# Side-chain replacements at a nanobody interface with CheR

The target was the chemotaxis protein methyltransferase CheR from Sandaracinus amylolyticus, possibly a single domain of it: MTIVVIEDHADSLEMICEVLELRGLVAHGFSSGAAAWAAIAQSAPDVVMTDLRMGTMSGIELAKLVRNEPSLDGVALVALSGDVPELQRHQSDGLFDMLLAKPVDLVELPQRLEALRGRRAARVVDR

The starting binder was a nanobody (VHH): QVQLQESGGGLVQAGGSLTLSCAVSGLTVSTYTMGWFRQAPGKEREFVAAILANGDTTYYTDSVKGRFTISRDNAKNTVFLQMNSLKPEDTAVYYCAAARRFIETDGGVKLGYAYWGQGTQVTVSS

The site comprised a CheR strand around Ala27 to Phe30 and the helices beside it. Nanobody CDR3 residues Arg100, Phe102 and Glu104 paired with this stretch through backbone hydrogen bonds, while Arg101 and Lys110 formed salt bridges to the target's Glu21 and Glu14, respectively, on an acidic helix. CDR2 reached CheR Thr2, His28 and the helix carrying Ala39 and Gln42.

Every structure and binding effect described here was computed by a predictive model, not measured. Each variant was compared with the template, meaning the best design up to that point. Numbering is sequential along each chain and follows no antibody scheme.

## CDR3 along the target strand

The predicted effect of F102M was negative. Phe102 had rested against CheR Phe30 while its backbone bonded to the target's Ala27 and Gly29. With methionine, the nanobody could not be placed reliably, suggesting that aromatic packing helped anchor this particular template.

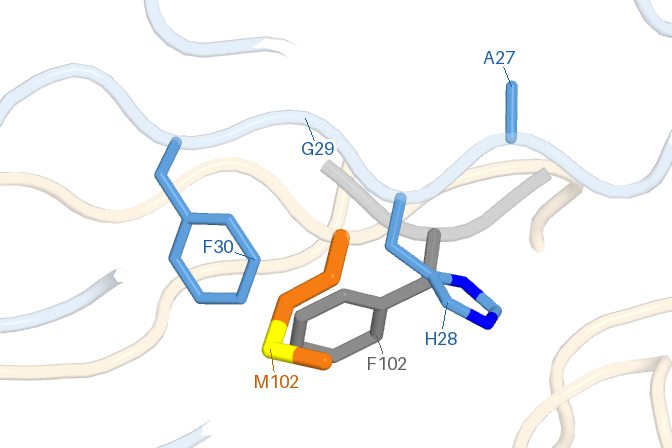
F102M beside CheR Ala27 to Phe30, with the old side chain in gray, the new one in orange and target residues in blue. The close-ups each come from a single predicted structure, whose polar contacts are dashed; the discussion ignores those that don't recur across predictions.

I103L was predicted to impair binding. Ile103 had nestled among CheR Leu13, Glu14, Cys17 and Gly29, and the variant had no dependable binding mode. Leucine is as large and about as hydrophobic, so the difference may lie in isoleucine's branching near the backbone, which suits an extended strand.

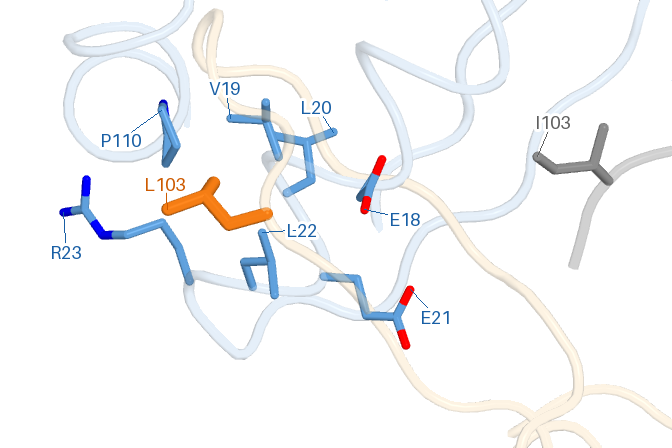
I103L superimposed on the template's pose, with CheR Glu18 to Arg23 and Pro110.

With I103R, predicted affinity decreased. Arginine might have reached the target's nearby glutamates, but no convincing complex emerged. Together, these replacements suggested that the position needed isoleucine's compact shape.

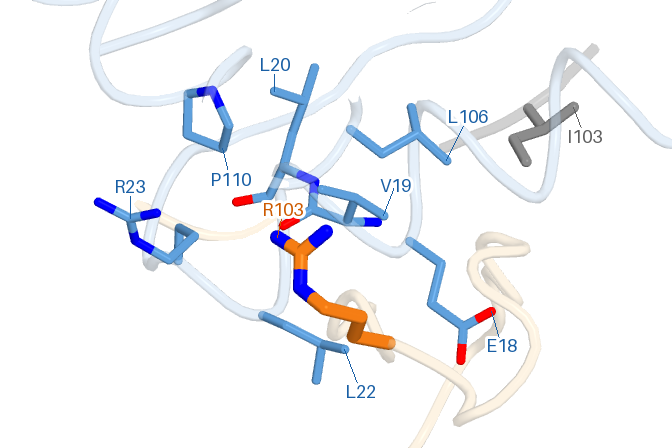
I103R overlaid on the template's pose, with CheR residues including Glu18, Leu22 and Arg23.

## CDR2 and the helix carrying Gln42

A53P was predicted to diminish binding. Ala53 had only grazed CheR Val26 and His28, so lost contacts hardly explained why the variant's placement became uncertain. Proline restricts the backbone and removes its amide hydrogen, which may have distorted CDR2.

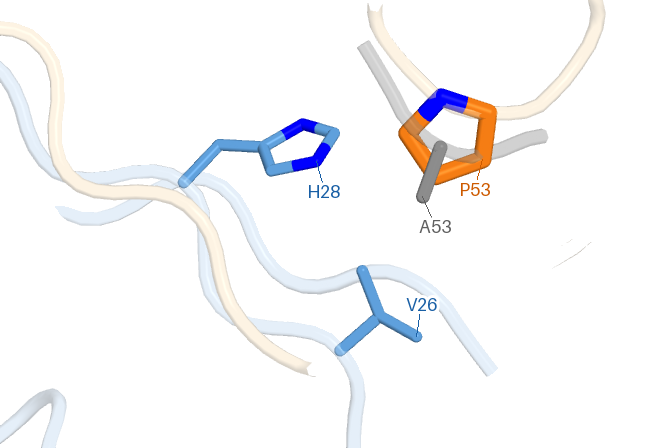
A53P laid over the template's pose, beside CheR Val26 and His28.

T57H was predicted to boost binding greatly. Thr57 had touched CheR Ala39 and hydrogen-bonded to Gln42, whereas histidine lay against Ala38, Ala39 and Gln42 of that helix. Its broad ring probably covered the surface left open by the small alanines more fully. In CDR3, Arg100 gained packing on CheR Gly24, and Tyr113 a backbone hydrogen bond to CheR Glu21. This variant became the template.

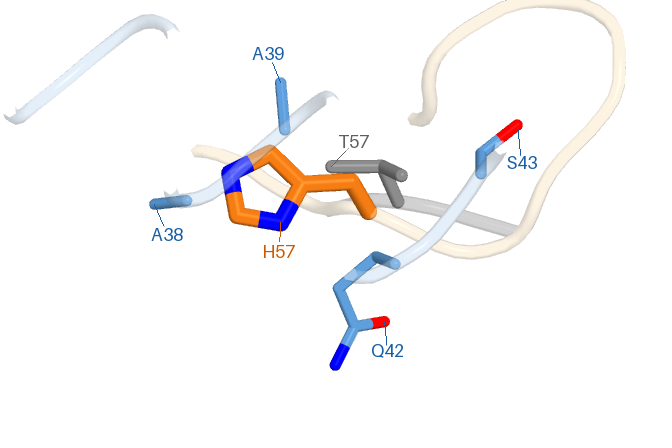
T57H with CheR Ala38, Ala39, Gln42 and Ser43.

For L52T+H57K+Y59I, the predicted effect was strongly negative. In the template, Leu52 had leaned on CheR His28, His57 had covered the helix, and Tyr59 had brushed CheR Phe30, Ala35 and Ala39. The variant lacked a trustworthy pose. Lost packing at positions 52 and 57 was a plausible cause, but no single replacement could be blamed.

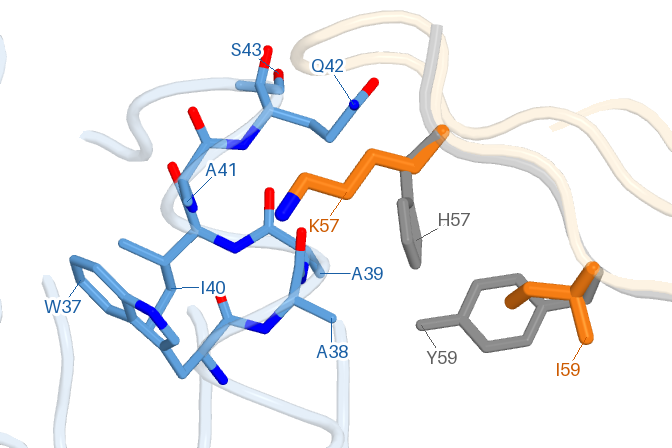
H57K and Y59I superimposed on the template's pose, with CheR Trp37 to Ser43.

## The strand, the acidic helix and the CDR2 edge

Predicted affinity decreased sharply with E104D. Glu104 had made backbone hydrogen bonds to CheR Gly29 and Ser31 and lain against the target's Phe30, but the variant could not be positioned with confidence. Aspartate keeps the charge with one methylene fewer, so it may have packed less well or favored the strand conformation less.

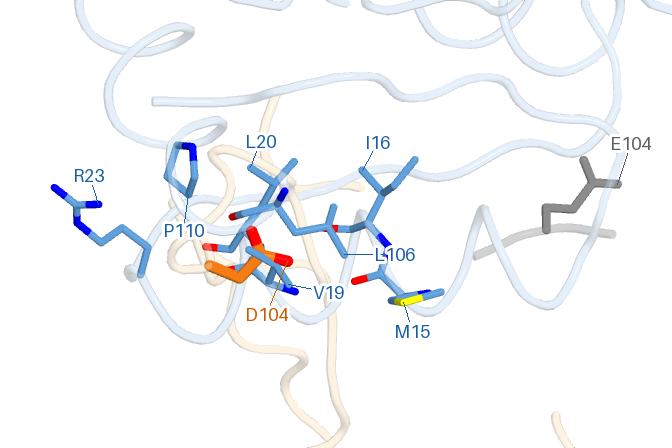
E104D overlaid on the template's pose, with CheR residues including Met15, Val19 and Arg23.

Y113K was predicted to impair binding. Tyr113 had packed along CheR Glu18, Glu21 and Leu22, hydrogen-bonding to both glutamates. Lysine scarcely reached the target's Glu21, although the nanobody's Tyr59 gained contact with CheR Phe30. Here, a complementary charge apparently could not make up for the lost ring.

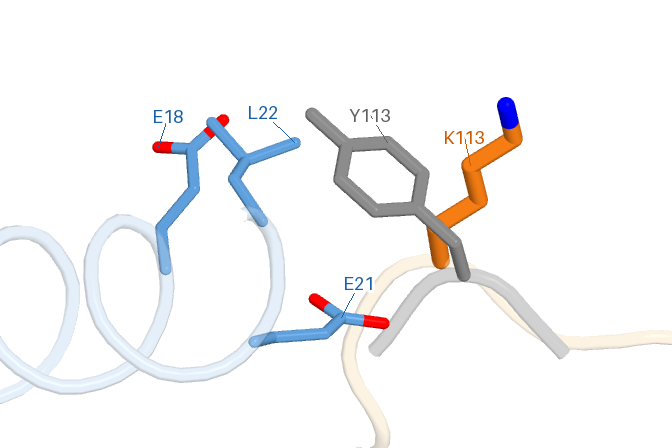
Y113K beside CheR Glu18, Glu21 and Leu22.

The combination G55S+F102M+Y113K had a positive predicted effect. Ser55, like the glycine before it, only skimmed CheR Ser43. Met102 preserved the strand pairing but packed on CheR His28 instead of Phe30, and Lys113 kept a backbone hydrogen bond to CheR Glu21. Ile103 shifted from the target's Cys17 to Gly29, while Arg100 and Thr105 lost their packing on CheR Gly24 and Ser31, respectively.

These contacts did not readily explain the gain. F102M and Y113K had each been unfavorable alone, the former before His57 was present, so their effects may have depended on context. G55S was never tested separately. All three were carried forward.

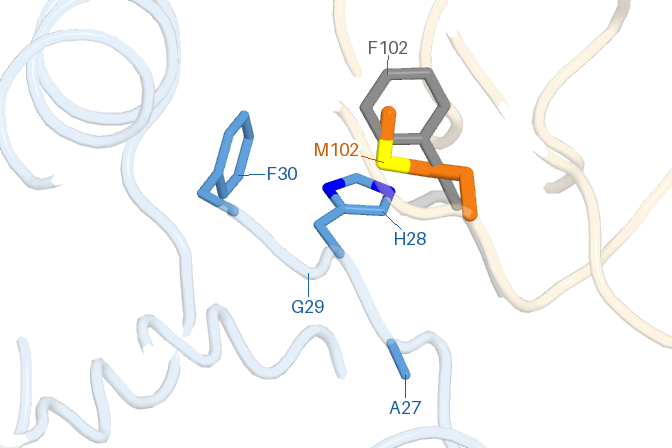
F102M with CheR Ala27, His28, Gly29 and Phe30.

## Around the target's His28 and Phe30

Y59L was predicted to improve binding and joined the template. Tyr59 had made only glancing contact with CheR Phe30 and Ala39, and leucine had no persistent partner on the target. Meanwhile, Ile103 moved back from CheR Gly29 to Cys17. The benefit was presumably indirect, perhaps because a smaller side chain let the loops settle.

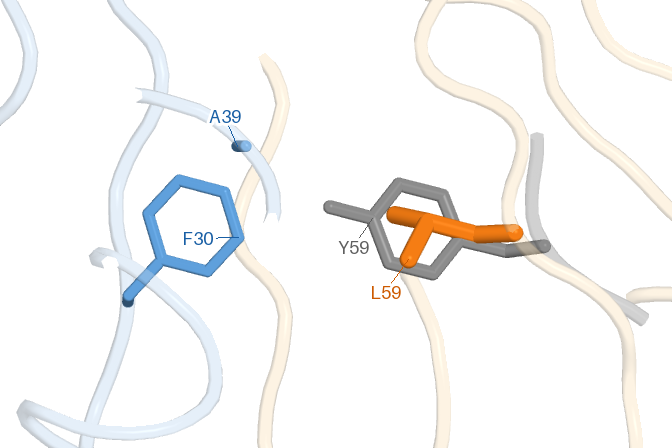
Y59L with CheR Phe30 and Ala39.

With T33F, in CDR1, predicted affinity decreased. Threonine had lightly touched CheR His28, while phenylalanine found no stable contact. The nanobody's Ala53 gained a backbone hydrogen bond to that histidine, but the bulky ring may have crowded neighboring loops.

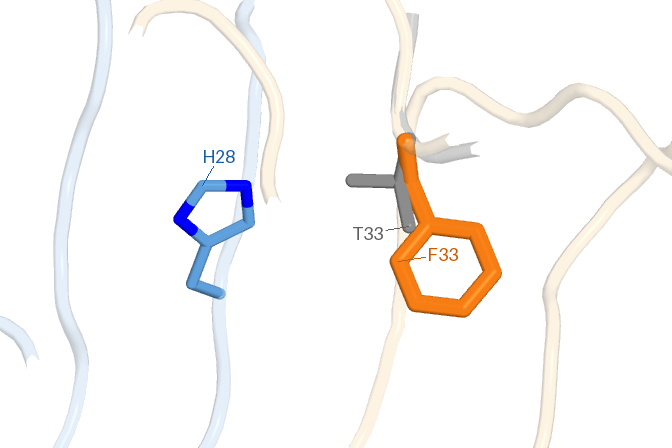
T33F with CheR His28.

L52E+D56T+D106N was predicted to diminish binding severely. Leu52 had packed on CheR His28, Asp56 had formed backbone hydrogen bonds with CheR Gln42 and Ser43, and Asp106 had just reached CheR Ser31. No reliable complex remained. Placing a charge at a packing position may have been costly, although the replacements' effects could not be separated.

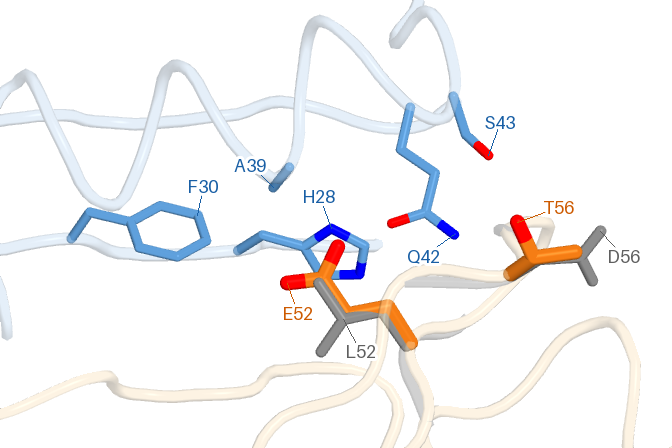
L52E and D56T laid over the template's pose, with CheR His28, Phe30, Ala39, Gln42 and Ser43.

## The CDR3 arginines and the CDR2 tip

R100Y left predicted affinity essentially unchanged, and the template was kept. Tyrosine retained the backbone bond to CheR Ala27 and the packing on Val26, adding contact with the target's Gly24. This position seemed to contribute mainly through its backbone.

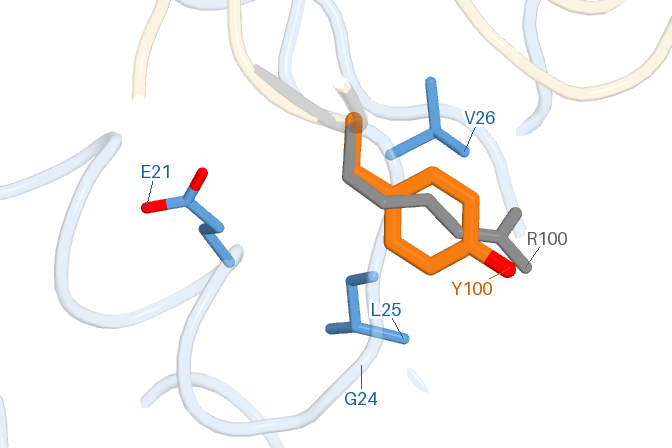
R100Y with CheR Glu21, Gly24, Leu25 and Val26.

The predicted effect of R101W was neutral, so arginine stayed. Both side chains packed on CheR Cys17, Glu18, Glu21 and Ala27. Tryptophan also reached the target's Glu14 and exchanged the Glu21 salt bridge for a hydrogen bond, while contacts of the nanobody's Ala53, Arg100 and Ile103 shifted. Broader packing may have offset the lost charge pairing.

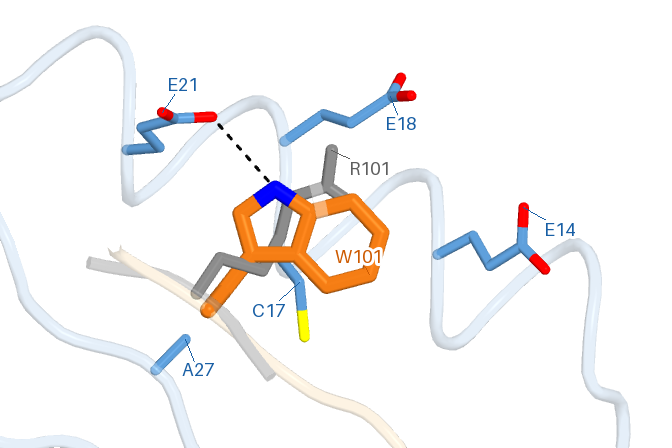
R101W with CheR Glu14, Cys17, Glu18, Glu21 and Ala27.

S55M made little difference to predicted binding and was not adopted. In this template, Ser55 hydrogen-bonded to CheR Ser43. Methionine instead spread across the target's Thr2, Val4, His28, Ala39 and Ser43, and Ala53 gained a backbone bond to CheR His28. The added packing perhaps only repaid the cost of losing serine's bond and ordering a flexible side chain.

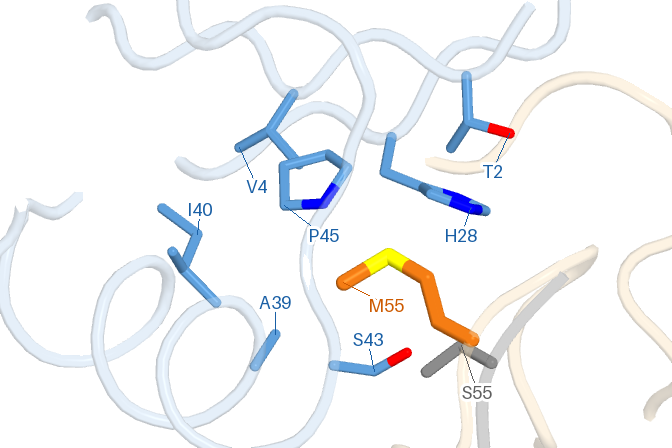
S55M with CheR residues including Thr2, Val4, His28, Ala39 and Ser43.

## The interface as a whole

The best design carried G55S+T57H+Y59L+F102M+Y113K. Its interface was modelled with confidence, and its predicted binding was greatly improved over the start.

Its sequence was: QVQLQESGGGLVQAGGSLTLSCAVSGLTVSTYTMGWFRQAPGKEREFVAAILANSDHTLYTDSVKGRFTISRDNAKNTVFLQMNSLKPEDTAVYYCAAARRMIETDGGVKLGKAYWGQGTQVTVSS

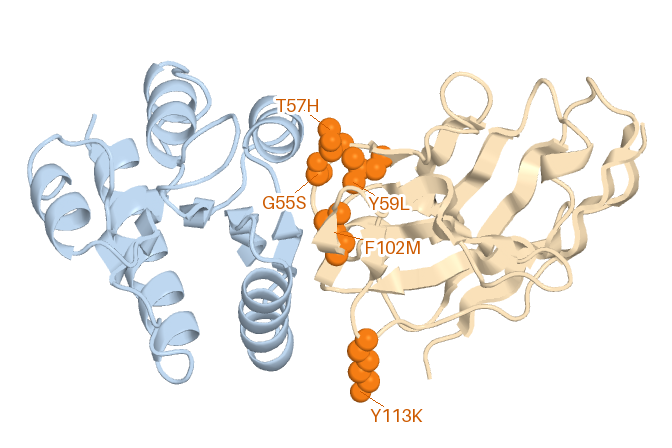
The whole complex, with CheR in pale blue, the nanobody in pale orange and side chains that differ from the start as orange spheres.

The predictions favored a CDR3 whose backbone paired with the CheR strand at positions 100, 102 and 104, with isoleucine at 103 and glutamate at 104. Arg101 and Lys110 complemented the acidic helix, although position 101 tolerated tryptophan, as 100 did tyrosine. In CDR2, they favored histidine at 57 against the target's Ala38, Ala39 and Gln42, and leucine over tyrosine at 59. Leu52, Asn54 and Asp56 supplied further packing and hydrogen bonds, and position 55 accepted serine or methionine.

Met102 and Lys113 were favored only in combination, alongside Ser55. The predictions argued against proline at 53, phenylalanine at 33, the combinations that made position 52 polar, and even conservative replacements at 103 and 104.